Side-chain swaps in a nanobody against a DUF1508 protein

The target was a DUF1508 domain-containing protein from an unclassified Microbacterium.

Target sequence: MNKSDFDEVVRVERLGRWLARSEPSGATANKLCLFERAGTWYTVTTDERAGVIETTRRSYSNQSEALADAVEGLRFLRDVLSPGRGLDGA

Starting nanobody, numbered sequentially along the chain: QVQLAESGGGLVQPGGSLRLSCSASGGTRSIFVMGWYRQAPGKQRELVASINLAQRGGTNYADSVKGRFTISRDNVEKRVYLEMNNLKPEDTAVYYCNAKAFRGDYWGQGTQVTVSS

Folding the sequences together gives this model.
Amino acid sequence: MNKSDFDEVVRVERLGRWLARSEPSGATANKLCLFERAGTWYTVTTDERAGVIETTRRSYSNQSEALADAVEGLRFLRDVLSPGRGLDGA
Amino acid sequence: QVQLAESGGGLVQPGGSLRLSCSASGGTRSIFVMGWYRQAPGKQRELVASINLAQRGGTNYADSVKGRFTISRDNVEKRVYLEMNNLKPEDTAVYYCNAKAFRGDYWGQGTQVTVSS
Repeated sequence: MNKSDFDEVVRVERLGRWLARSEPSGATANKLCLFERAGTWYTVTTDERAGVIETTRRSYSNQSEALADAVEGLRFLRDVLSPGRGLDGA
Repeated sequence: QVQLAESGGGLVQPGGSLRLSCSASGGTRSIFVMGWYRQAPGKQRELVASINLAQRGGTNYADSVKGRFTISRDNVEKRVYLEMNNLKPEDTAVYYCNAKAFRGDYWGQGTQVTVSS
């Protein structure tokens, strides 16, 4: 998945609320954080208190894989945290 | 509230195998990571293995169990398995199922694994 396709999916599917394009900080609550450091790409998810959930941290050798996996994680966050969506019965 | 039910612990000889199972029930929809921790007498609880339920291929293992233990998930239910092979006496511990949700962290009661000849 290239960056242009990723940006379009995020826009069309309204995933931007759940995305942070930065390393986690004290302001990043309930986000998938997608960032690059020294040529390595990362995703990591934060909780409702902006705590980093380290067991969700993943590294990627290329952007394409990171972007594809980030879309999966963003869809999950939307489905679980969106009003009315996260309450679909099981 | 999430309830975790563990099974599969027991006594096994060195080199043997065990398979642990953990099922989550109740308000499980927001669970995004499940896994196993262990605690031996006099030691702190440590991560053994975890699996990310929100992203494919998101598994983590303690260095001491890599290549011997495998965590897997049910694709439909909030259930995870820990397949433990080539067990060693140092694997003896109480194994706890853990489920992480956005609002909470849930633990099972623990199941004893004893590796002894």

All structures described here, and all gains, losses and ties, were computed rather than measured.

1. The starting nanobody served as the first template and received R29N/A54F/R56M. Its R29 lay against target G86 and its A54 against target F76, while its R56 formed a salt bridge with target E72 and backbone hydrogen bonds to target R58 and E72. The swaps were expected to reduce affinity sharply. The variant could not be placed reliably on the target, though losing the positive charge opposite target E72 may have contributed.

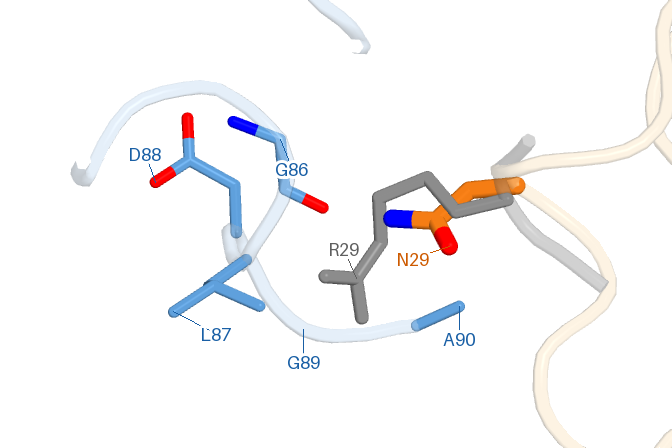
R29N overlaid on the template's pose near target G86, L87 and D88, with the old side chain gray, the new one orange and target residues blue. Only one of the repeated predictions is pictured each time, with dashes for its possible hydrogen bonds; the discussion ignores those that don't recur across predictions.

2. R29S/N52Y/G57D replaced the arginine resting on target G86, along with residues that grazed target T56 and R58, respectively. This combination was expected to hurt. No dependable binding geometry emerged, leaving the cause open.

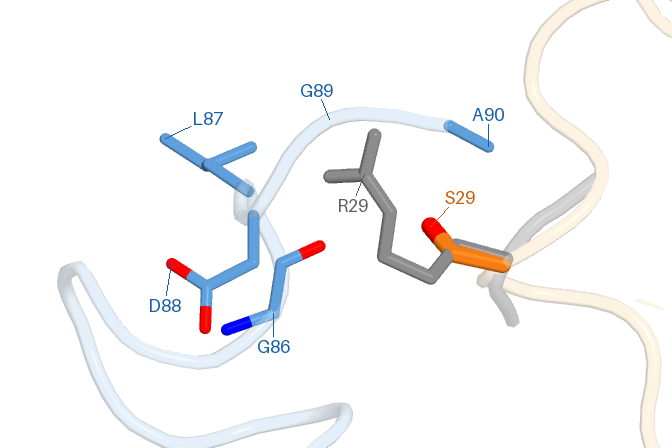
R29S overlaid on the template's pose, beside target residues G86 to A90.

3. V33T/L53A altered two lightly engaged residues: binder V33 brushed target T55 and T56, and binder L53 brushed target F76. The pair was expected to reduce affinity. The new contacts were uncertain, but both swaps removed hydrophobic surface that may have supported the interface or the loops themselves.

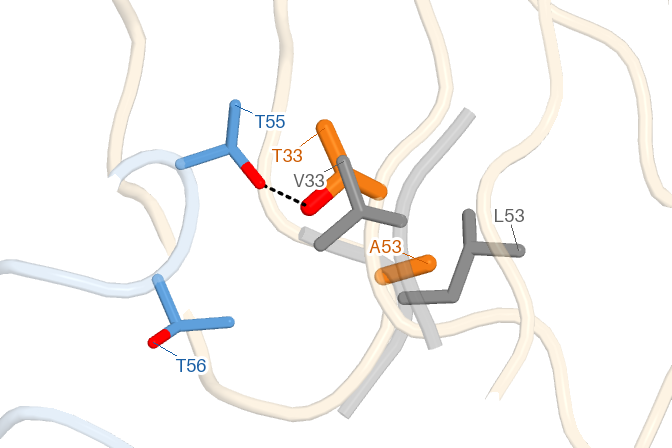
V33T/L53A with target T55 and T56.

4. R29M/G57R/F102S changed the neighbors of target G86 and R58, plus a CDR3 phenylalanine nestled among target T45, L77, V80 and L81. It was expected to hurt badly, and the modelled complex was unreliable. A small, polar serine would plausibly cover that largely hydrophobic patch poorly.

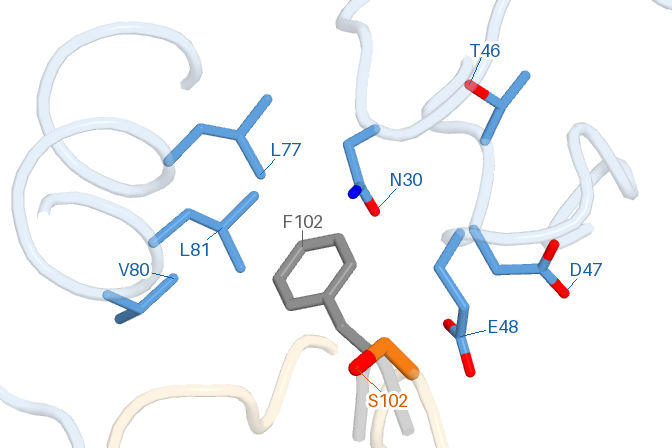
F102S with target N30, E48, L77, V80 and L81.

5. In R56L/G57R, the arginine paired with target E72 became leucine, and the glycine skimming target R58 became arginine. Shifting the charge by one position was expected to reduce affinity. No clear pose resulted, so a lost salt bridge and repulsion from target R58 remained only possible explanations.

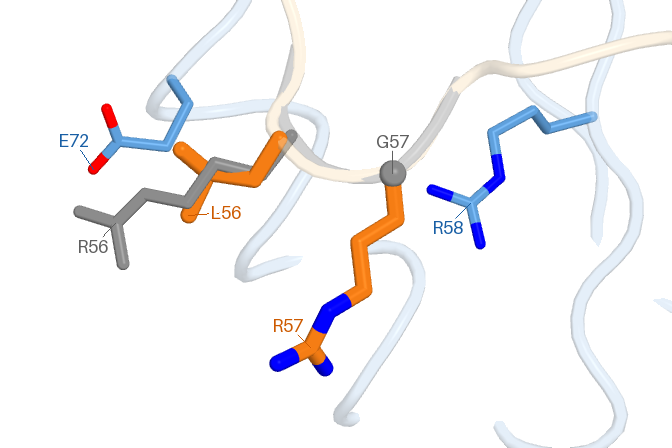
R56L/G57R with target R58 and E72.

6. F32L/K100D replaced a CDR1 ring lying against target I53, T56 and F76, and a CDR3 lysine that scarcely reached target I53 and T55. The swaps were expected to enhance affinity greatly, and the variant became the template. Binder L32 settled against target T45 and F76, while binder D100 met target I53 and hydrogen-bonded to target T55. Binder V33 also closed on that threonine as framework residues S50 and N60 released it. The shorter side chains may have let the loops seat better, with aspartate a good acceptor for the threonine hydroxyl, but neither swap was tested alone.

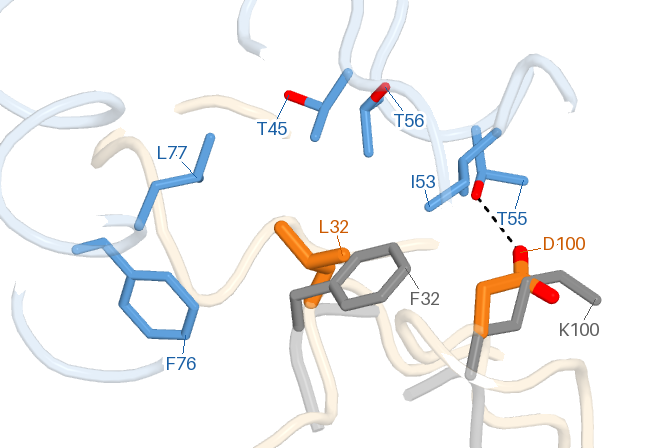
F32L/K100D with target T45, I53, T55, T56 and F76.

7. G57Q/D100M/R103K involved a glycine whose backbone bonded to target R58, the aspartate on target I53 and T55, and an arginine against target E48. It was expected to leave affinity about the same, and the template was retained. Binder Q57 kept the backbone bond. Binder M100 still touched target I53 but lost the bond to target T55, while binder K103 formed a salt bridge with target E48. Gains and losses, including renewed framework contact with target T55, may have cancelled.

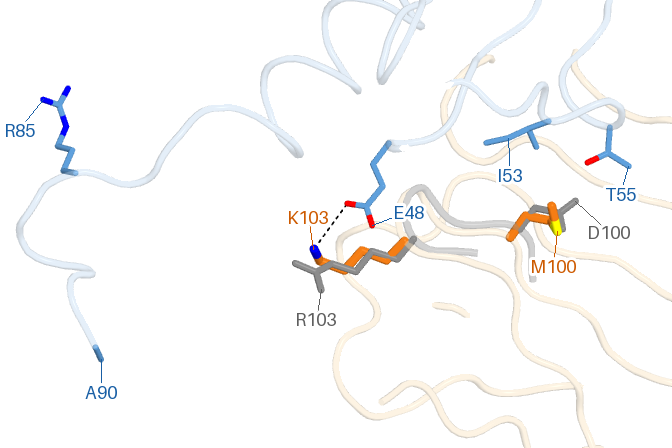
D100M/R103K with target E48, I53 and T55.

8. L53W/R56E enlarged the residue at the edge of target F76 and reversed the charge of the arginine that lay on target E72 and bonded through its backbone to target R58 and E72. Together they were expected to hurt severely. With no trustworthy pose, the reason was conjectural: glutamate might be repelled by target E72, or tryptophan might not fit.

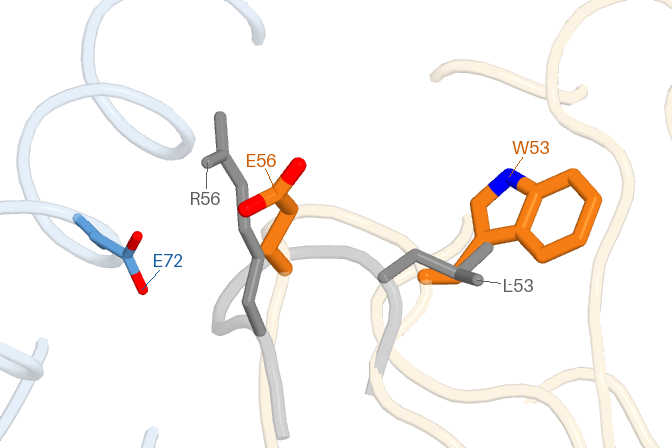
L53W/R56E overlaid on the template's pose, with target E72.

9. N52Y/R103Y put tyrosines in place of an asparagine grazing target T56 and the arginine beside target E48. This was expected to reduce affinity steeply. Binder Y52 lay against target T56 and R58 and bonded to the backbone of target R57, while binder Y103 turned to target V80. However, binder F102 lost its backbone hydrogen bond with target E48, and binder L32 left target T45. The added contacts apparently failed to make up for those they displaced.

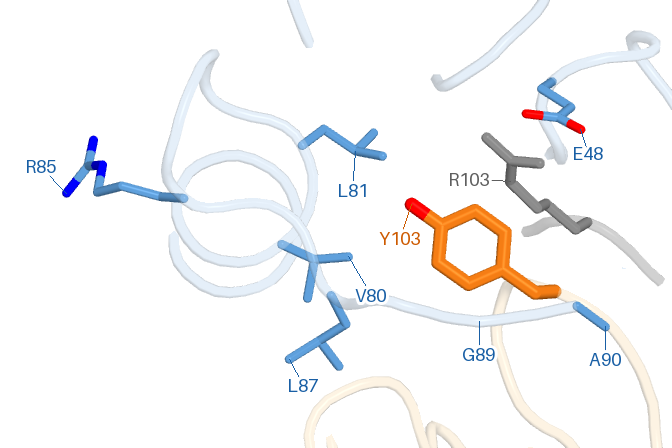
R103Y with target E48, V80, L81 and R85.

10. N52Y/R56K/R103P changed the residues facing target T56, E72 and E48, respectively. The set was expected to hurt greatly, and the variant's placement was uncertain. Lysine preserved the charge but not the shape of arginine, and proline may have distorted the CDR3 backbone, although the tyrosine could equally have been responsible.

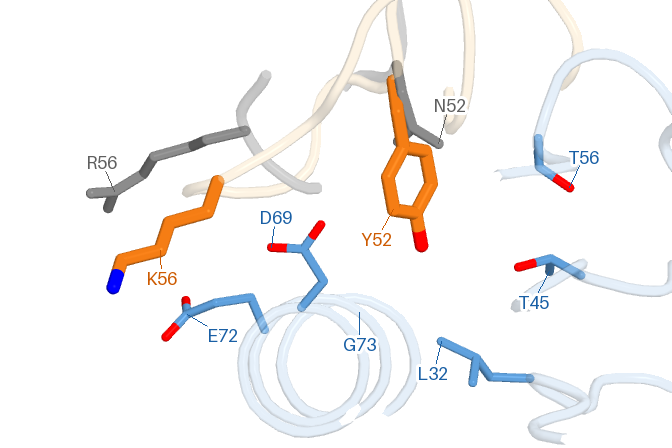
N52Y/R56K with target T45, T56, D69 and E72.

11. A54L/Q55S/G58L fell entirely within CDR2. Binder A54 touched target F76, binder Q55 hydrogen-bonded to target T43 and the backbone of target D69, and binder G58 skirted target R58. The swaps were expected to reduce affinity substantially. No reliable contacts could be assigned, but serine was probably too short to bridge the glutamine's partners, and either leucine might have crowded the loop.

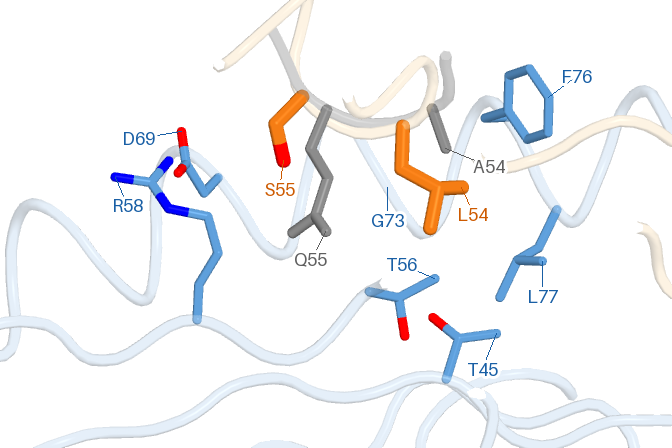
A54L/Q55S with target T45, D69, G73 and F76.

12. L32W/L53F introduced aromatic rings where one leucine met target T45 and F76 and another lightly touched target F76. These swaps were expected to hurt considerably. The pose was unresolved, and excess bulk around target F76 was one plausible cause.

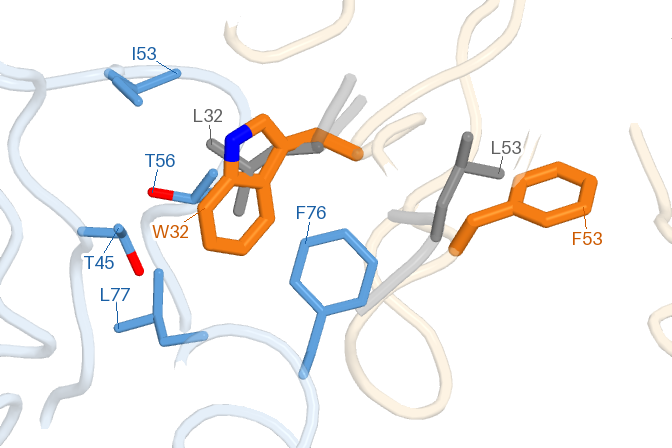
L32W/L53F with target T45, I53, T56 and F76.

13. A54Y/G57W/F102L replaced the alanine on target F76, the glycine bonded to target R58, and the phenylalanine among target N30, T45, L77, V80 and L81. The combination was expected to help and became the template. Binder Y54 hydrogen-bonded to target T45 and spread across target T45, T56, G73 and F76. Binder L102 kept the backbone bond to target E48 and met target L77, L81 and L87, while binder W57 only brushed target R58. Tyrosine's ring and hydroxyl seemed well matched to a partly polar, partly hydrophobic surface, though its contribution was not isolated.

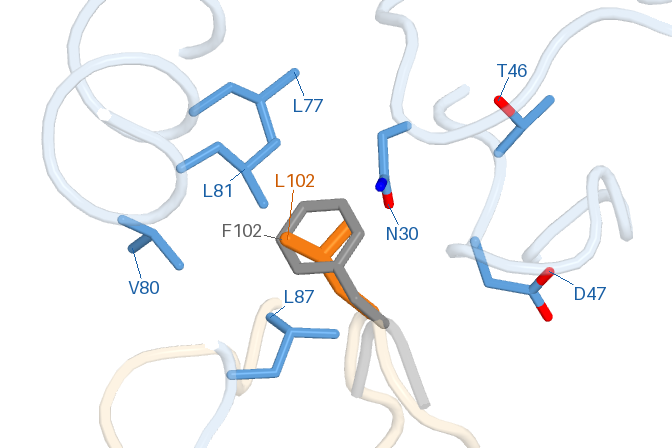
F102L with target N30, L77, V80, L81 and L87.

14. L32R/G58D placed charges at the leucine contacting target T45, T56 and F76 and at the glycine near target R58. The pair was expected to reduce affinity sharply, and no credible complex was obtained. Burying a long, charged side chain beside target F76 may have been costly, as may losing the glycine's flexibility.

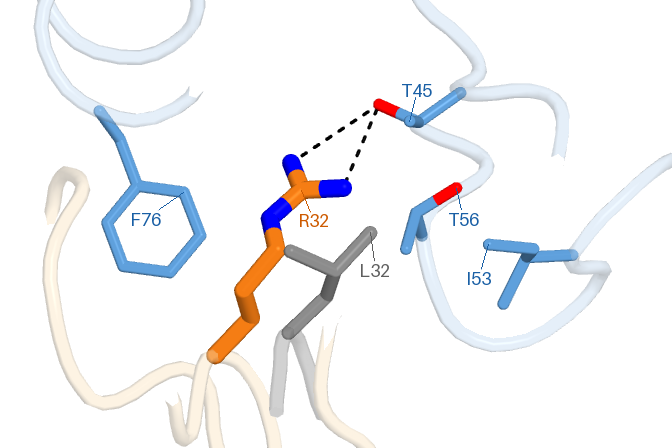
L32R with target T45, I53, T56 and F76.

15. Y54V/L102W shrank the tyrosine spanning target T45, T56, G73 and F76 and enlarged the leucine against target L77, L81 and L87. This redistribution of bulk was expected to hurt badly. Binder V54 retained only target F76. Binder W102 met target N30, D47 and L81 but lost the backbone bond to target E48. Each swap thus gave up hydrogen bonding, and both probably worsened the fit.

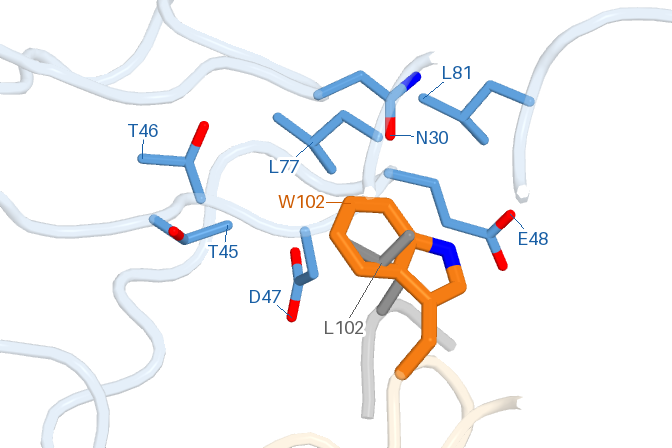
L102W with target N30, D47, E48, L77 and L81.

16. S30M/A101S changed a serine on the fringe of target F76, V80 and L87 and an alanine just reaching target D47 and I53. The swaps were expected to enhance affinity, and both entered the template. Binder M30 now rested on target V80, whereas binder S101 stayed marginal. Methionine's longer hydrophobic reach offered a likely reason, although an effect of serine on the loop could not be excluded.

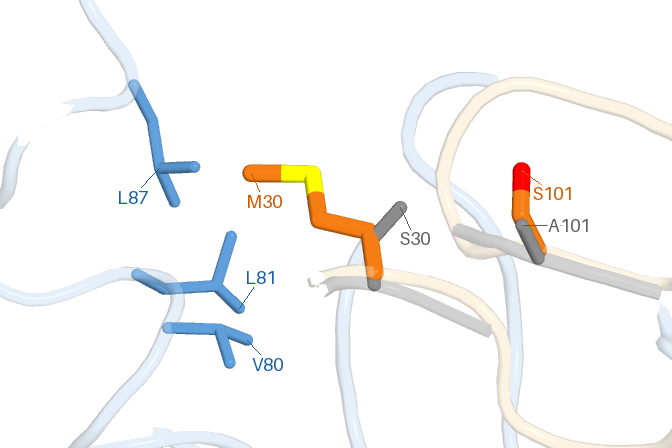
S30M/A101S with target V80, L81 and L87.

17. V33A/L102M altered the valine against target T55 and T56 and the leucine against target L77 and L81. It was expected to reduce affinity greatly. Binder A33 merely grazed target T55. Binder M102 kept its backbone bond and touched target N30, T45, D47 and L77, but left target L81. Binder Q55 also lost its bond to target T43, suggesting that the disturbance spread to CDR2.

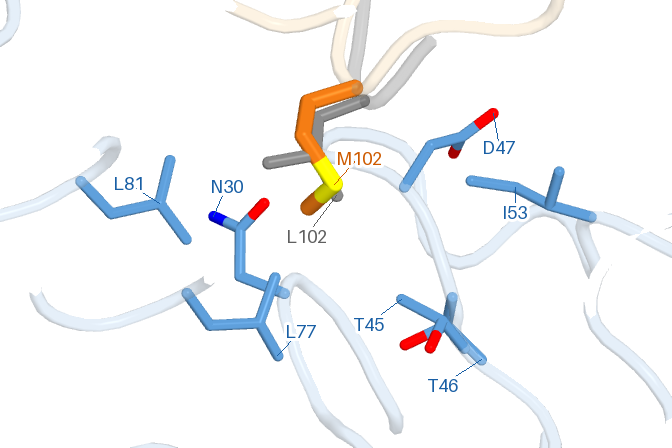
L102M with target N30, T45, D47, L77 and L81.

18. G58A/D100Y/L102I replaced the glycine near target R58, the aspartate on target I53 and T55, and the leucine on target L77 and L81. This trial's swaps were expected to hurt. Binder A58 gained contact with target R58, but binder Y100 covered target I53 and T55 without a hydrogen bond, and binder I102 held target L77 without reaching L81. Those losses presumably outweighed the gain.

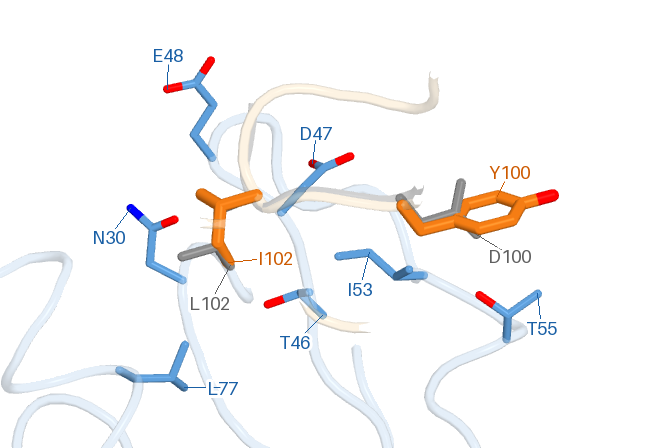
D100Y/L102I with target E48, I53, T55 and L77.

The best design was the template from trial 16, carrying S30M/F32L/A54Y/G57W/K100D/A101S/F102L. Together, these swaps were expected to enhance affinity greatly over the starting nanobody, and the interface was predicted with confidence.

Final sequence: QVQLAESGGGLVQPGGSLRLSCSASGGTRMILVMGWYRQAPGKQRELVASINLYQRWGTNYADSVKGRFTISRDNVEKRVYLEMNNLKPEDTAVYYCNADSLRGDYWGQGTQVTVSS

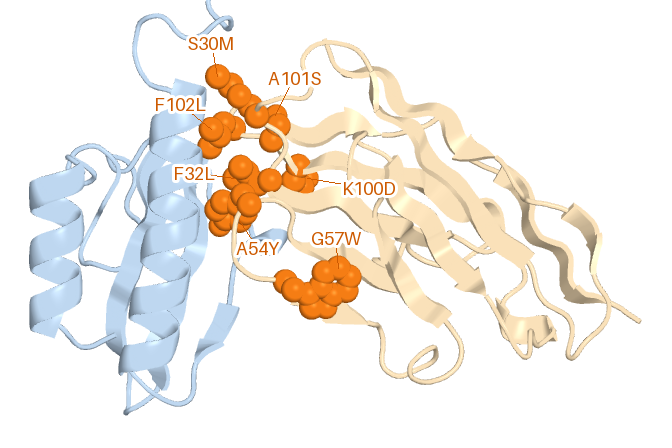
The final complex, with the target pale blue, the binder pale orange and side chains that differ from the start as orange spheres.

Against this target, the predictions favored closely fitted hydrophobic side chains along the helix bearing target F76, L77, V80 and L81. On the binder, that meant methionine at 30, leucine at 32 and 102, and tyrosine at 54, which also bonded to target T45. Binder V33 covered the nearby target T55 and T56.

Polar contacts completed the favored interface. Binder Q55 bonded to target T43 and D69, and the backbones of binder R56 and W57 bonded to target R58. Target E48 paired with the backbone of binder L102 and the charge of binder R103, while binder D100 bonded to target T55. Methionine at binder position 100 was tolerated together with lysine at 103.

The predictions disfavored binders with tryptophan or arginine at 32, smaller residues at 33 or 55, tyrosine at 52, no positive charge at 103, or any tested replacement of L53, Y54, R56, G58 or L102. Because every trial combined swaps, these preferences applied more firmly to the combinations than to any single residue.